Student: The binder covers a mostly helical surface of the target, where alanines and larger hydrophobic side chains lie beside charged ones. The target is a ryanodine receptor Ryr domain-containing protein from Actinomycetes, possibly just one domain of it.

Its sequence is: MAVHVDTIARVAHDANRALQLEQGDPAPSLPWDEAPRWQRNSARDGVSKALDGATPEQLHNSWCEFKLADGWAHGEVKDAARRTHPCLVPYEQLSEEQRAKDALFHAIVGALC

The starting minibinder, 79 residues long, is: LTKRQSAEVVFYKLIFILLKKGKRIEEFSLEEVKKAAKEFLDKNNPEFSEEDKEEIIEFILEMYKEFAEQLKEIRKAKQ

Computed backbone of the complex, before any changes:
């Protein structure tokens, strides 16, 4: 059933937003109920993949492949108009802060499954 | 950060602290959560007045009530 995937995805999304707020992200995600559908669907997909055994690195690589195919590139500032994102780097080049978001997502899925 | 946003940050940090306590995260009493939130704020956020801490704690308790209710529904759905 998909009901628990939605609940886990909401928690993971809002926890990531909280980490973005703490880190001073210039464009933090909106609360789950205000987030755009594509973002809620992305969180659901990430939860499903994590439940199927995807590692944080595999989730990151999948996200990067999607963004690159959609015309995004690495940039020091997250900027949707220019399609740049600072996390569009190989997993081993992510800072500890950037990896903390991926680890948080994975930990929440594990704790709530 | 607004008081509500500060509560969001503290809430999710508190969740990870509570997860280490050896029982299901949704089964803490509101009094336990309130006590843990106050201890966290006193240690980590001395810049807040007592009035501000009380307001932040109230937001945290509202967030925990909703979180715990949703998680109890997940546990029931897995039966």
């Amino acid at each position: 059933m998909a009901v628990h995937v939605d609940t886990i995805a909401r928690v993971a999304h809002d926890a990531n937003r909280a980490l973005q707020l703490e880190q001073g992200d210039p464009a933090p995600s909106l609360p789950w109920d205000e987030a755009p559908r594509w973002q809620r669907n992305s969180a659901r997909d990430g939860v499903s993949k994590a439940l199927d055994g995807a590692t944080p690195e595999q989730l990151h690589n999948s996200w990067c492949e999607f963004k690159l195919a959609d015309g995004w590139a690495h940039g020091e500032v997250k900027d949707a108009a220019r399609r740049t994102h600072p996390c569009l780097v190989p997993y081993e080049q992510l800072s500890e802060e950037q990896r903390a978001k991926d680890a948080l997502f994975h930990a929440i899925v594990g704790a709530l499954c | 950060l607004t008081k509500r946003q500060s509560a969001e940050v503290v809430f999710y940090k508190l969740i990870f602290i509570l997860l280490k306590k050896g029982k299901r995260i949704e089964e803490f009493s509101l009094e336990e959560v309130k006590k843990a939130a106050k201890e966290f704020l006193d240690k980590n956020n001395p810049e807040f007045s007592e009035e501000d801490k009380e307001e932040i704690i109230e937001f945290i308790l509202e967030m925990y009530k909703e979180f715990a209710e949703q998680l109890k529904e997940i546990r029931k759905a897995k039966q």

How are the variants judged?

Tutor: Structures and binding changes alike come from computational predictions, not laboratory measurements. Each trial modifies the best design so far, called the reference, and is compared with it.

Student: The first trial makes Q5V and Y12W in the binder's helix 1. Q5 rests against target L21, and Y12 covers target D14, A15 and A18. What happens?

Tutor: Predicted affinity is lower, so the starting design remains the reference. The variant cannot be placed reliably on the target. Tryptophan may be too bulky for the tyrosine's site, but its effect cannot be separated from that of Q5V.

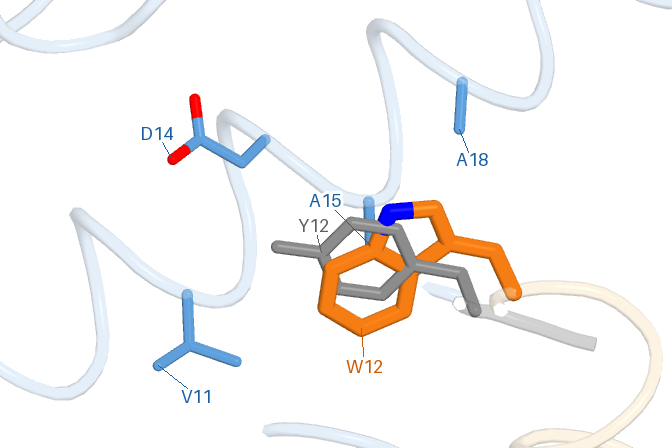
Y12W near target V11, D14, A15 and A18, with the old side chain gray, the new one orange and target residues blue. Here and below, any dashes link polar atoms that lie close in one sampled model; the text goes by what most predictions agree on, which may be fewer bonds.

Student: In helix 3, binder F67 packs against target V11, while Q70 only grazes target T7 and R10. How do F67L and Q70E fare together?

Tutor: Predicted affinity is much higher, and this variant becomes the reference. L67 keeps the contact with V11, while E70 lies against T7 and forms a salt bridge with R10. Pairing a carboxylate with that arginine plausibly helps, though the smaller leucine may also fit better.

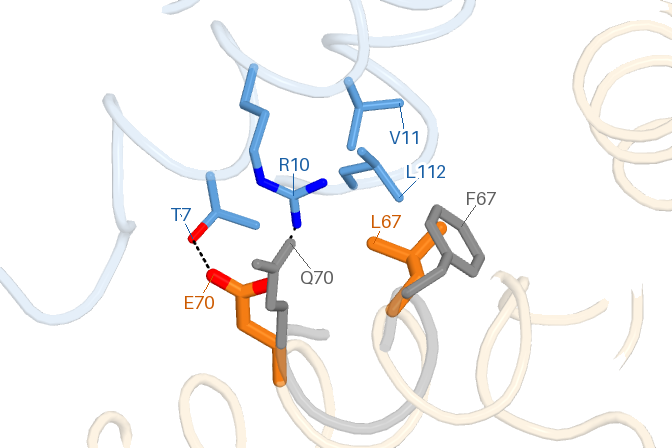
Q70E and F67L with target T7, R10, V11 and L112.

Student: Binder E8 forms a salt bridge with target R17, and binder K13 forms one with target E22. What comes of E8M with K13Q?

Tutor: The pair is predicted to be very harmful and is dropped. No dependable binding arrangement emerges. Neutral side chains cannot form those salt bridges, which likely explains the loss, although the trial does not show which substitution matters more.

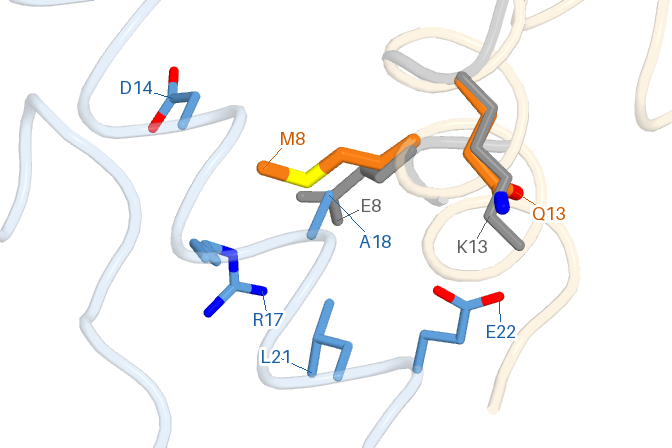
E8M and K13Q, laid onto the reference pose, beside target D14, R17, A18, L21 and E22.

Student: What about L71E, where the binder's leucine in helix 3 touches target L112?

Tutor: It is predicted to be harmful, so leucine stays. E71 merely brushes target H4 and T7, and binder L19 loses its contact with target A111. A charged group is probably a poor replacement beside this hydrophobic patch, since it is costly to strip of water.

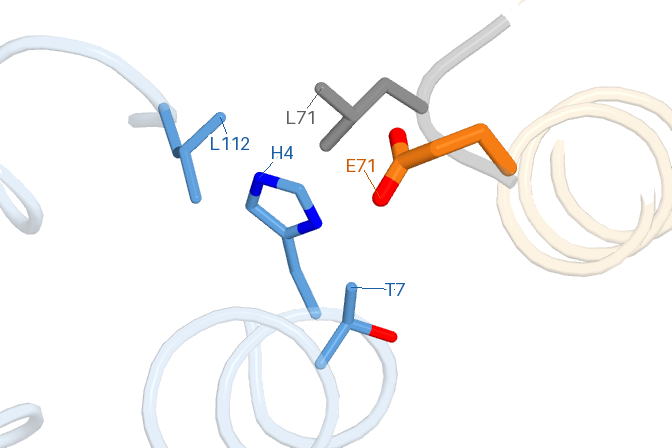
L71E with target H4, T7 and L112.

Student: The next trial combines V9A and K78M. Binder V9 sits against target E22, and K78 now has only a faint contact with target C113.

Tutor: Predicted affinity is far lower, and neither is kept. A9 hardly reaches target A18 and E22, M78 skims target M1, and the salt bridge from binder E8 to target R17 disappears. Alanine may be too short to support helix 1 here, but K78M could share the blame.

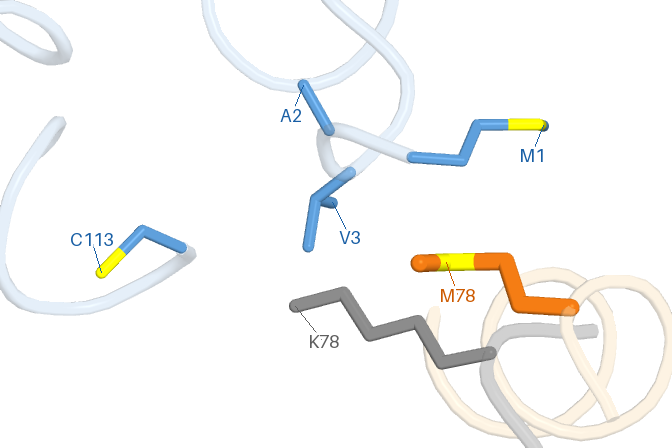
K78M near target M1, A2, V3 and C113.

Student: And K78R alone, starting from that same faint contact with target C113?

Tutor: That is predicted to be harmless, but with no gain the reference keeps lysine. R78 makes a hydrogen bond to target H4, while binder L71 loses contact with target L112. The two changes may offset each other.

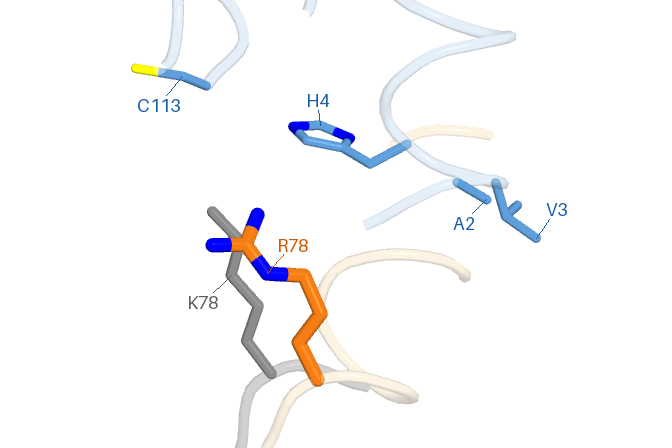
K78R near target A2, V3, H4 and C113.

Student: Binder L1, in the opening loop, leans on target L21, and V9 on target E22. What do L1M and V9W do?

Tutor: They give a much lower predicted affinity and are set aside. The binder's placement is too uncertain to assign new contacts. A large indole ring could crowd the space that valine occupies, though neither substitution is tried alone.

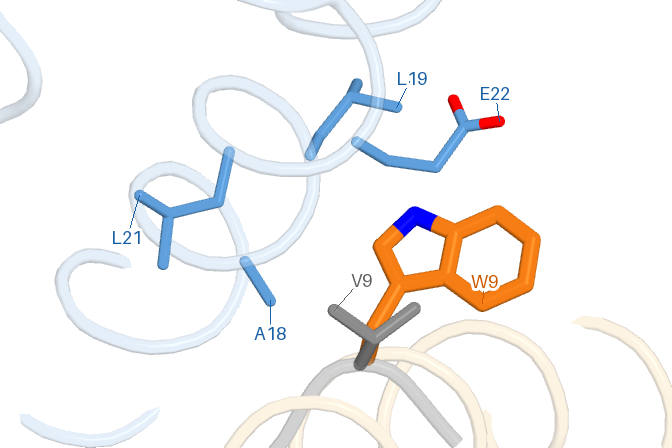
V9W with target A18, L19, L21 and E22.

Student: Next is F16P in helix 1. Binder F16 touches target L104 and I108 in the starting design, but has no consistent target contact in the current reference.

Tutor: F16P is predicted to be very helpful and joins the reference. P16 nestles against target L104 and A107. Elsewhere, binder L1 gains contact with target E22, V9 with A18, and Y12 with I108. Meanwhile binder Q5 loses its packing with target L21, E8 its salt bridge with R17, and L71 its contact with L112. Proline usually disrupts helices, but here its compact ring and constrained backbone may let helix 1 settle differently on the target.

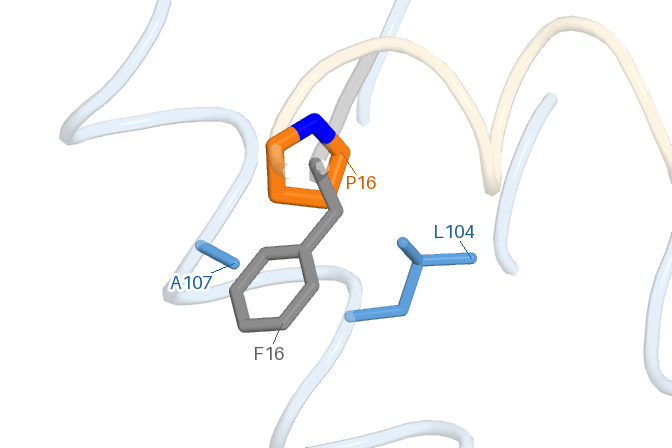
F16P beside target L104 and A107, with the old binder laid onto the new pose.

Student: Binder E8 now just skims target A18. What does E8R do?

Tutor: Predicted affinity is much lower, so glutamate stays. The variant has no trustworthy pose, and the light contact with A18 does not explain the loss. One possibility is that arginine is repelled by nearby target R17, since charges interact even without touching.

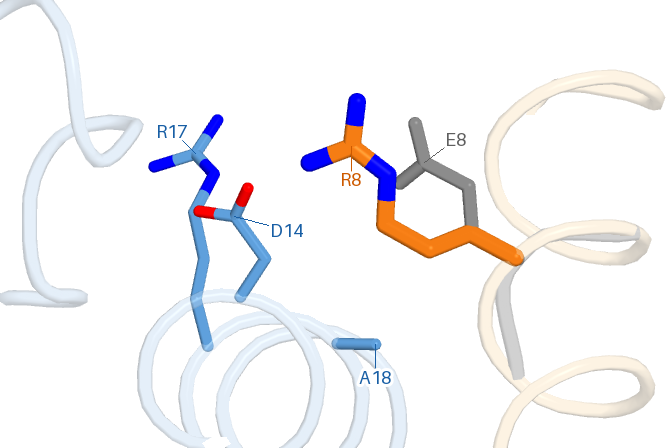
E8R, laid onto the reference pose, near target D14, R17 and A18.

Student: Binder Y12 spans target V11, D14, A15, A18 and I108, while P16 meets target L104 and A107. How does Y12L with P16Y turn out?

Tutor: The combination is predicted to be very harmful and is not kept. L12 sits on target A15, A18, L19 and L104, and Y16 finds no stable partner. The earlier contacts of binder Q5, E8 and L71 return, while binder L1 loses target E22 and binder I25 loses target A111 and L112. This suggests a slide back toward the earlier arrangement, which either substitution might cause.

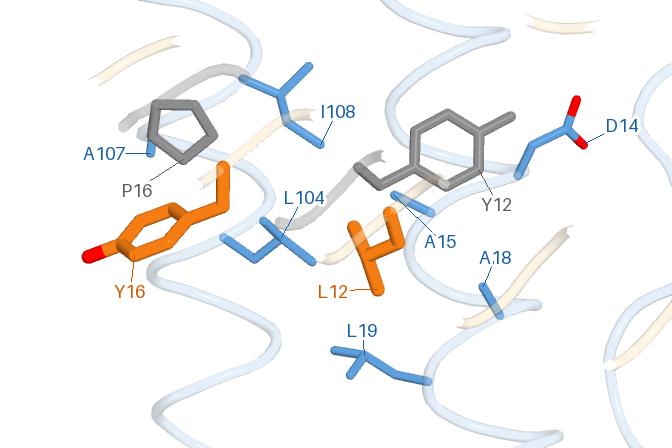
Y12L and P16Y among target D14, A15, A18, L19, L104, A107 and I108.

Student: What if the only substitution is P16A, at that contact with target L104 and A107?

Tutor: Predicted affinity is far lower, and proline stays. A16 only grazes those residues, although binder L19 gains a contact with target G110. Small size alone seems insufficient, so proline's ring or its effect on the backbone probably matters.

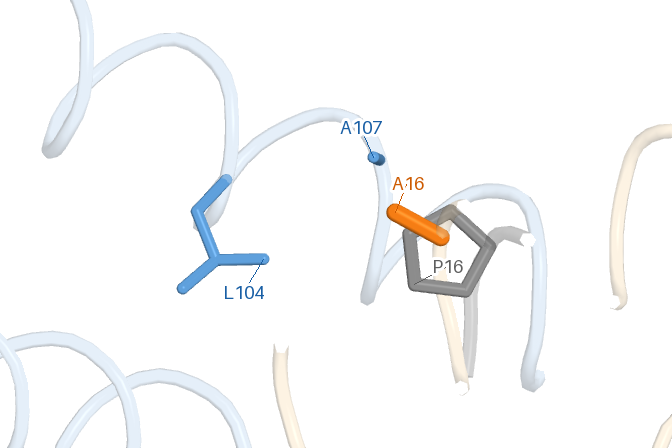
P16A beside target L104 and A107.

Student: Binder E70 packs against target T7, hydrogen bonds to it, and forms a salt bridge with target R10. What is the result of E70Y?

Tutor: It is predicted to be very harmful, leaving the reference unchanged. Y70 keeps both interactions with T7 but lacks the salt bridge. Packing also shifts: binder I15 and L71 gain target I108 and L112, respectively, while binder Y12, I25 and I74 lose target I108, L112 and H4. The charge pairing with R10 is likely the main thing tyrosine cannot replace.

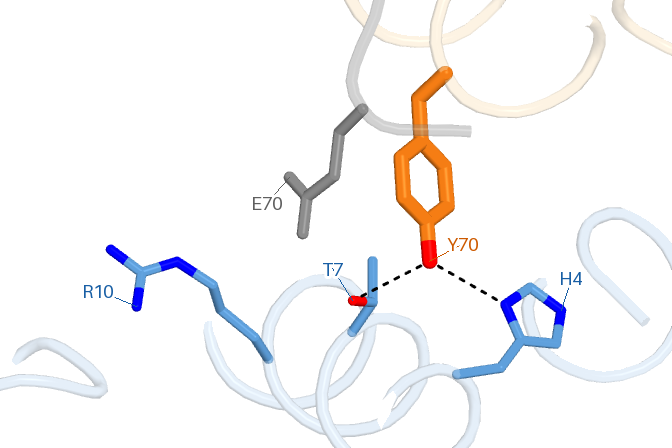
E70Y with target H4, T7 and R10.

Student: The binder's own L19, in helix 1, rests on target A111. How does L19S compare?

Tutor: Predicted affinity is higher, and serine is carried into the reference. S19 still contacts A111, while binder I25 no longer does. The contacts do not explain the gain, though a shorter side chain may fit more easily where the helices approach.

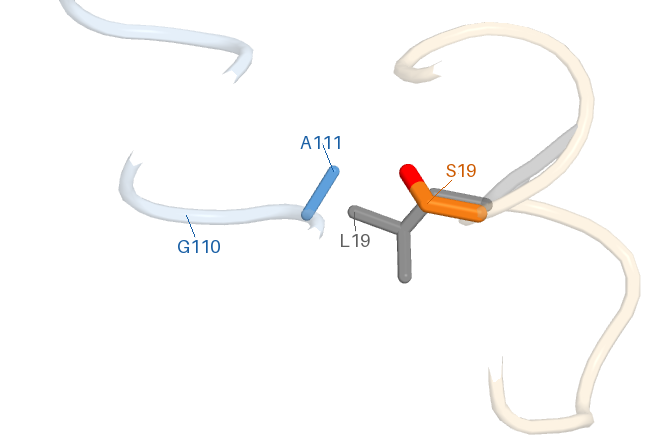
L19S beside target G110 and A111.

Student: Then come S19A and K78Q. Binder S19 touches target A111, and K78 now hydrogen bonds to the backbone of target M1 and lies against target V3.

Tutor: Together they are predicted to be harmless, and the reference stands. A19 keeps the contact with A111, while Q78 only brushes target H4. Unless the effects cancel, this suggests that small size matters more than a hydroxyl at position 19, and that the lysine's contacts contribute little.

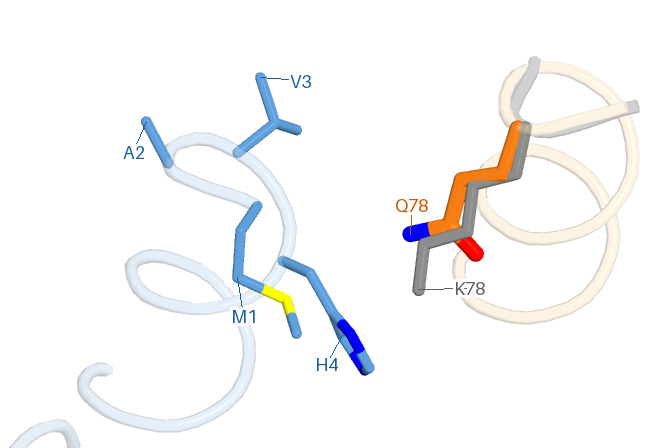
K78Q near target M1, A2, V3 and H4.

Student: What about Y12F, where the binder's tyrosine covers target V11, D14, A15, A18 and I108?

Tutor: Predicted affinity is about the same, so tyrosine is retained. F12 touches the same target residues. The aromatic ring appears to do the work, with little help from the hydroxyl.

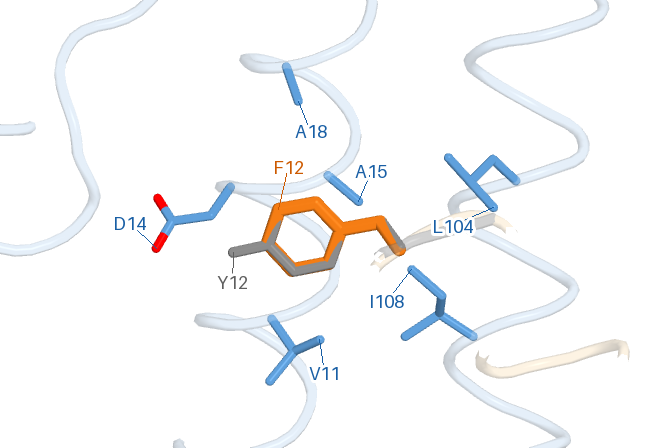
Y12F among target V11, D14, A15, A18, L104 and I108.

Student: Another trial pairs Y12M with P16F. Binder Y12 covers that same patch, and P16 sits against target L104 and A107.

Tutor: This pair has a much lower predicted affinity and is discarded. M12 moves onto target A15, A18, L19 and L104, and F16 contacts target L104, A107 and I108. Binder Q5 and E8 regain their earlier partners and I15 reaches target I108, but binder L1, I74 and K78 lose target E22, T7 and V3, respectively. As with Y12L and P16Y, the binder seems to sit less favorably, and neither substitution can be singled out.

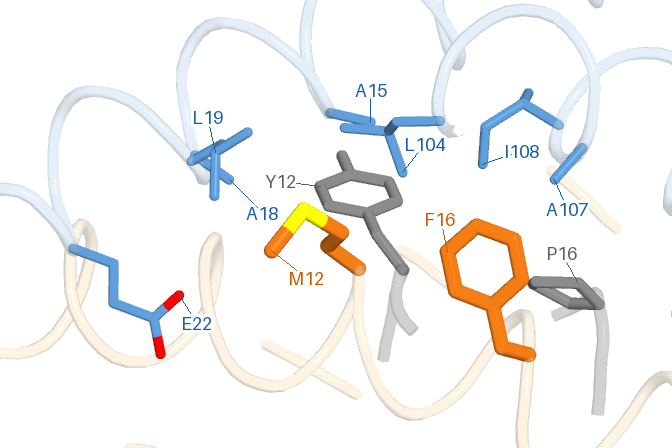
Y12M and P16F among target A15, A18, L19, E22, L104, A107 and I108.

Student: Binder Q5 makes only a glancing contact with target L21. What does Q5R do?

Tutor: It is predicted to be harmless, with no advantage, and is not adopted. R5 touches L21 just as lightly, while binder L1 loses its contacts with target L21 and E22. This edge of the interface appears tolerant.

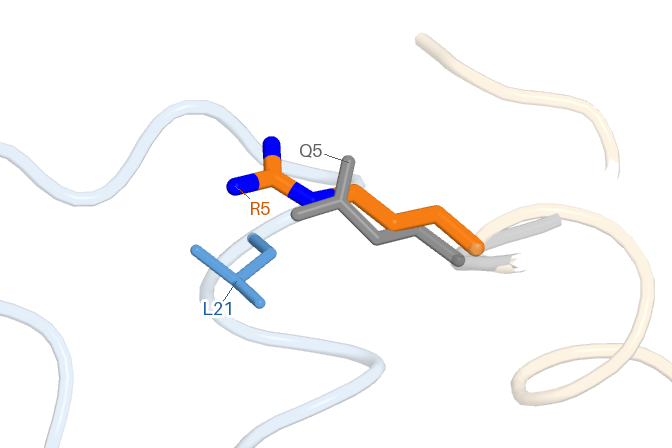
Q5R beside target L21.

Student: Which design ranks best overall?

Tutor: The one carrying F16P, L19S, F67L and Q70E. Its predicted affinity is much higher than that of the starting design, and its interface is modelled with confidence.

Its sequence is: LTKRQSAEVVFYKLIPILSKKGKRIEEFSLEEVKKAAKEFLDKNNPEFSEEDKEEIIEFILEMYKELAEELKEIRKAKQ

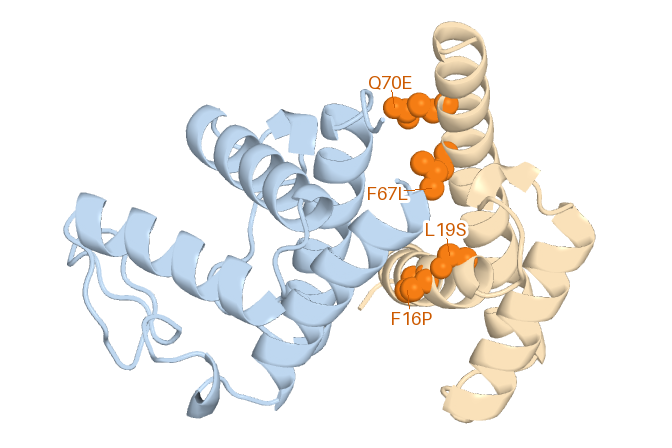
The final complex, with the target pale blue, the binder pale orange and the side chains that differ from the start as orange spheres.

Student: So what does this target want from a binder?

Tutor: On helix 1, the predictions favor tyrosine or phenylalanine at position 12, spread over the target patch around A15 and I108. They also favor proline at 16 against target L104 and A107, and a small residue at 19 against target A111. On helix 3, they favor glutamate at 70, pairing with target R10 and hydrogen bonding to T7.

Valine at binder position 9 and lysine at 13, both meeting target E22, look worth keeping, as does leucine at 67, though that evidence comes from paired substitutions. Binder I15 and I25 add hydrophobic cover on target L112, and I74 on target H4 and T7. Positions 5 and 78 accept arginine.

The predictions argue against arginine at binder position 8, alanine at 16, tyrosine at 70 and glutamate at 71. They also disfavor removing the charges at 8 and 13 together, or combining a non-aromatic side chain at 12 with a bulky aromatic one at 16.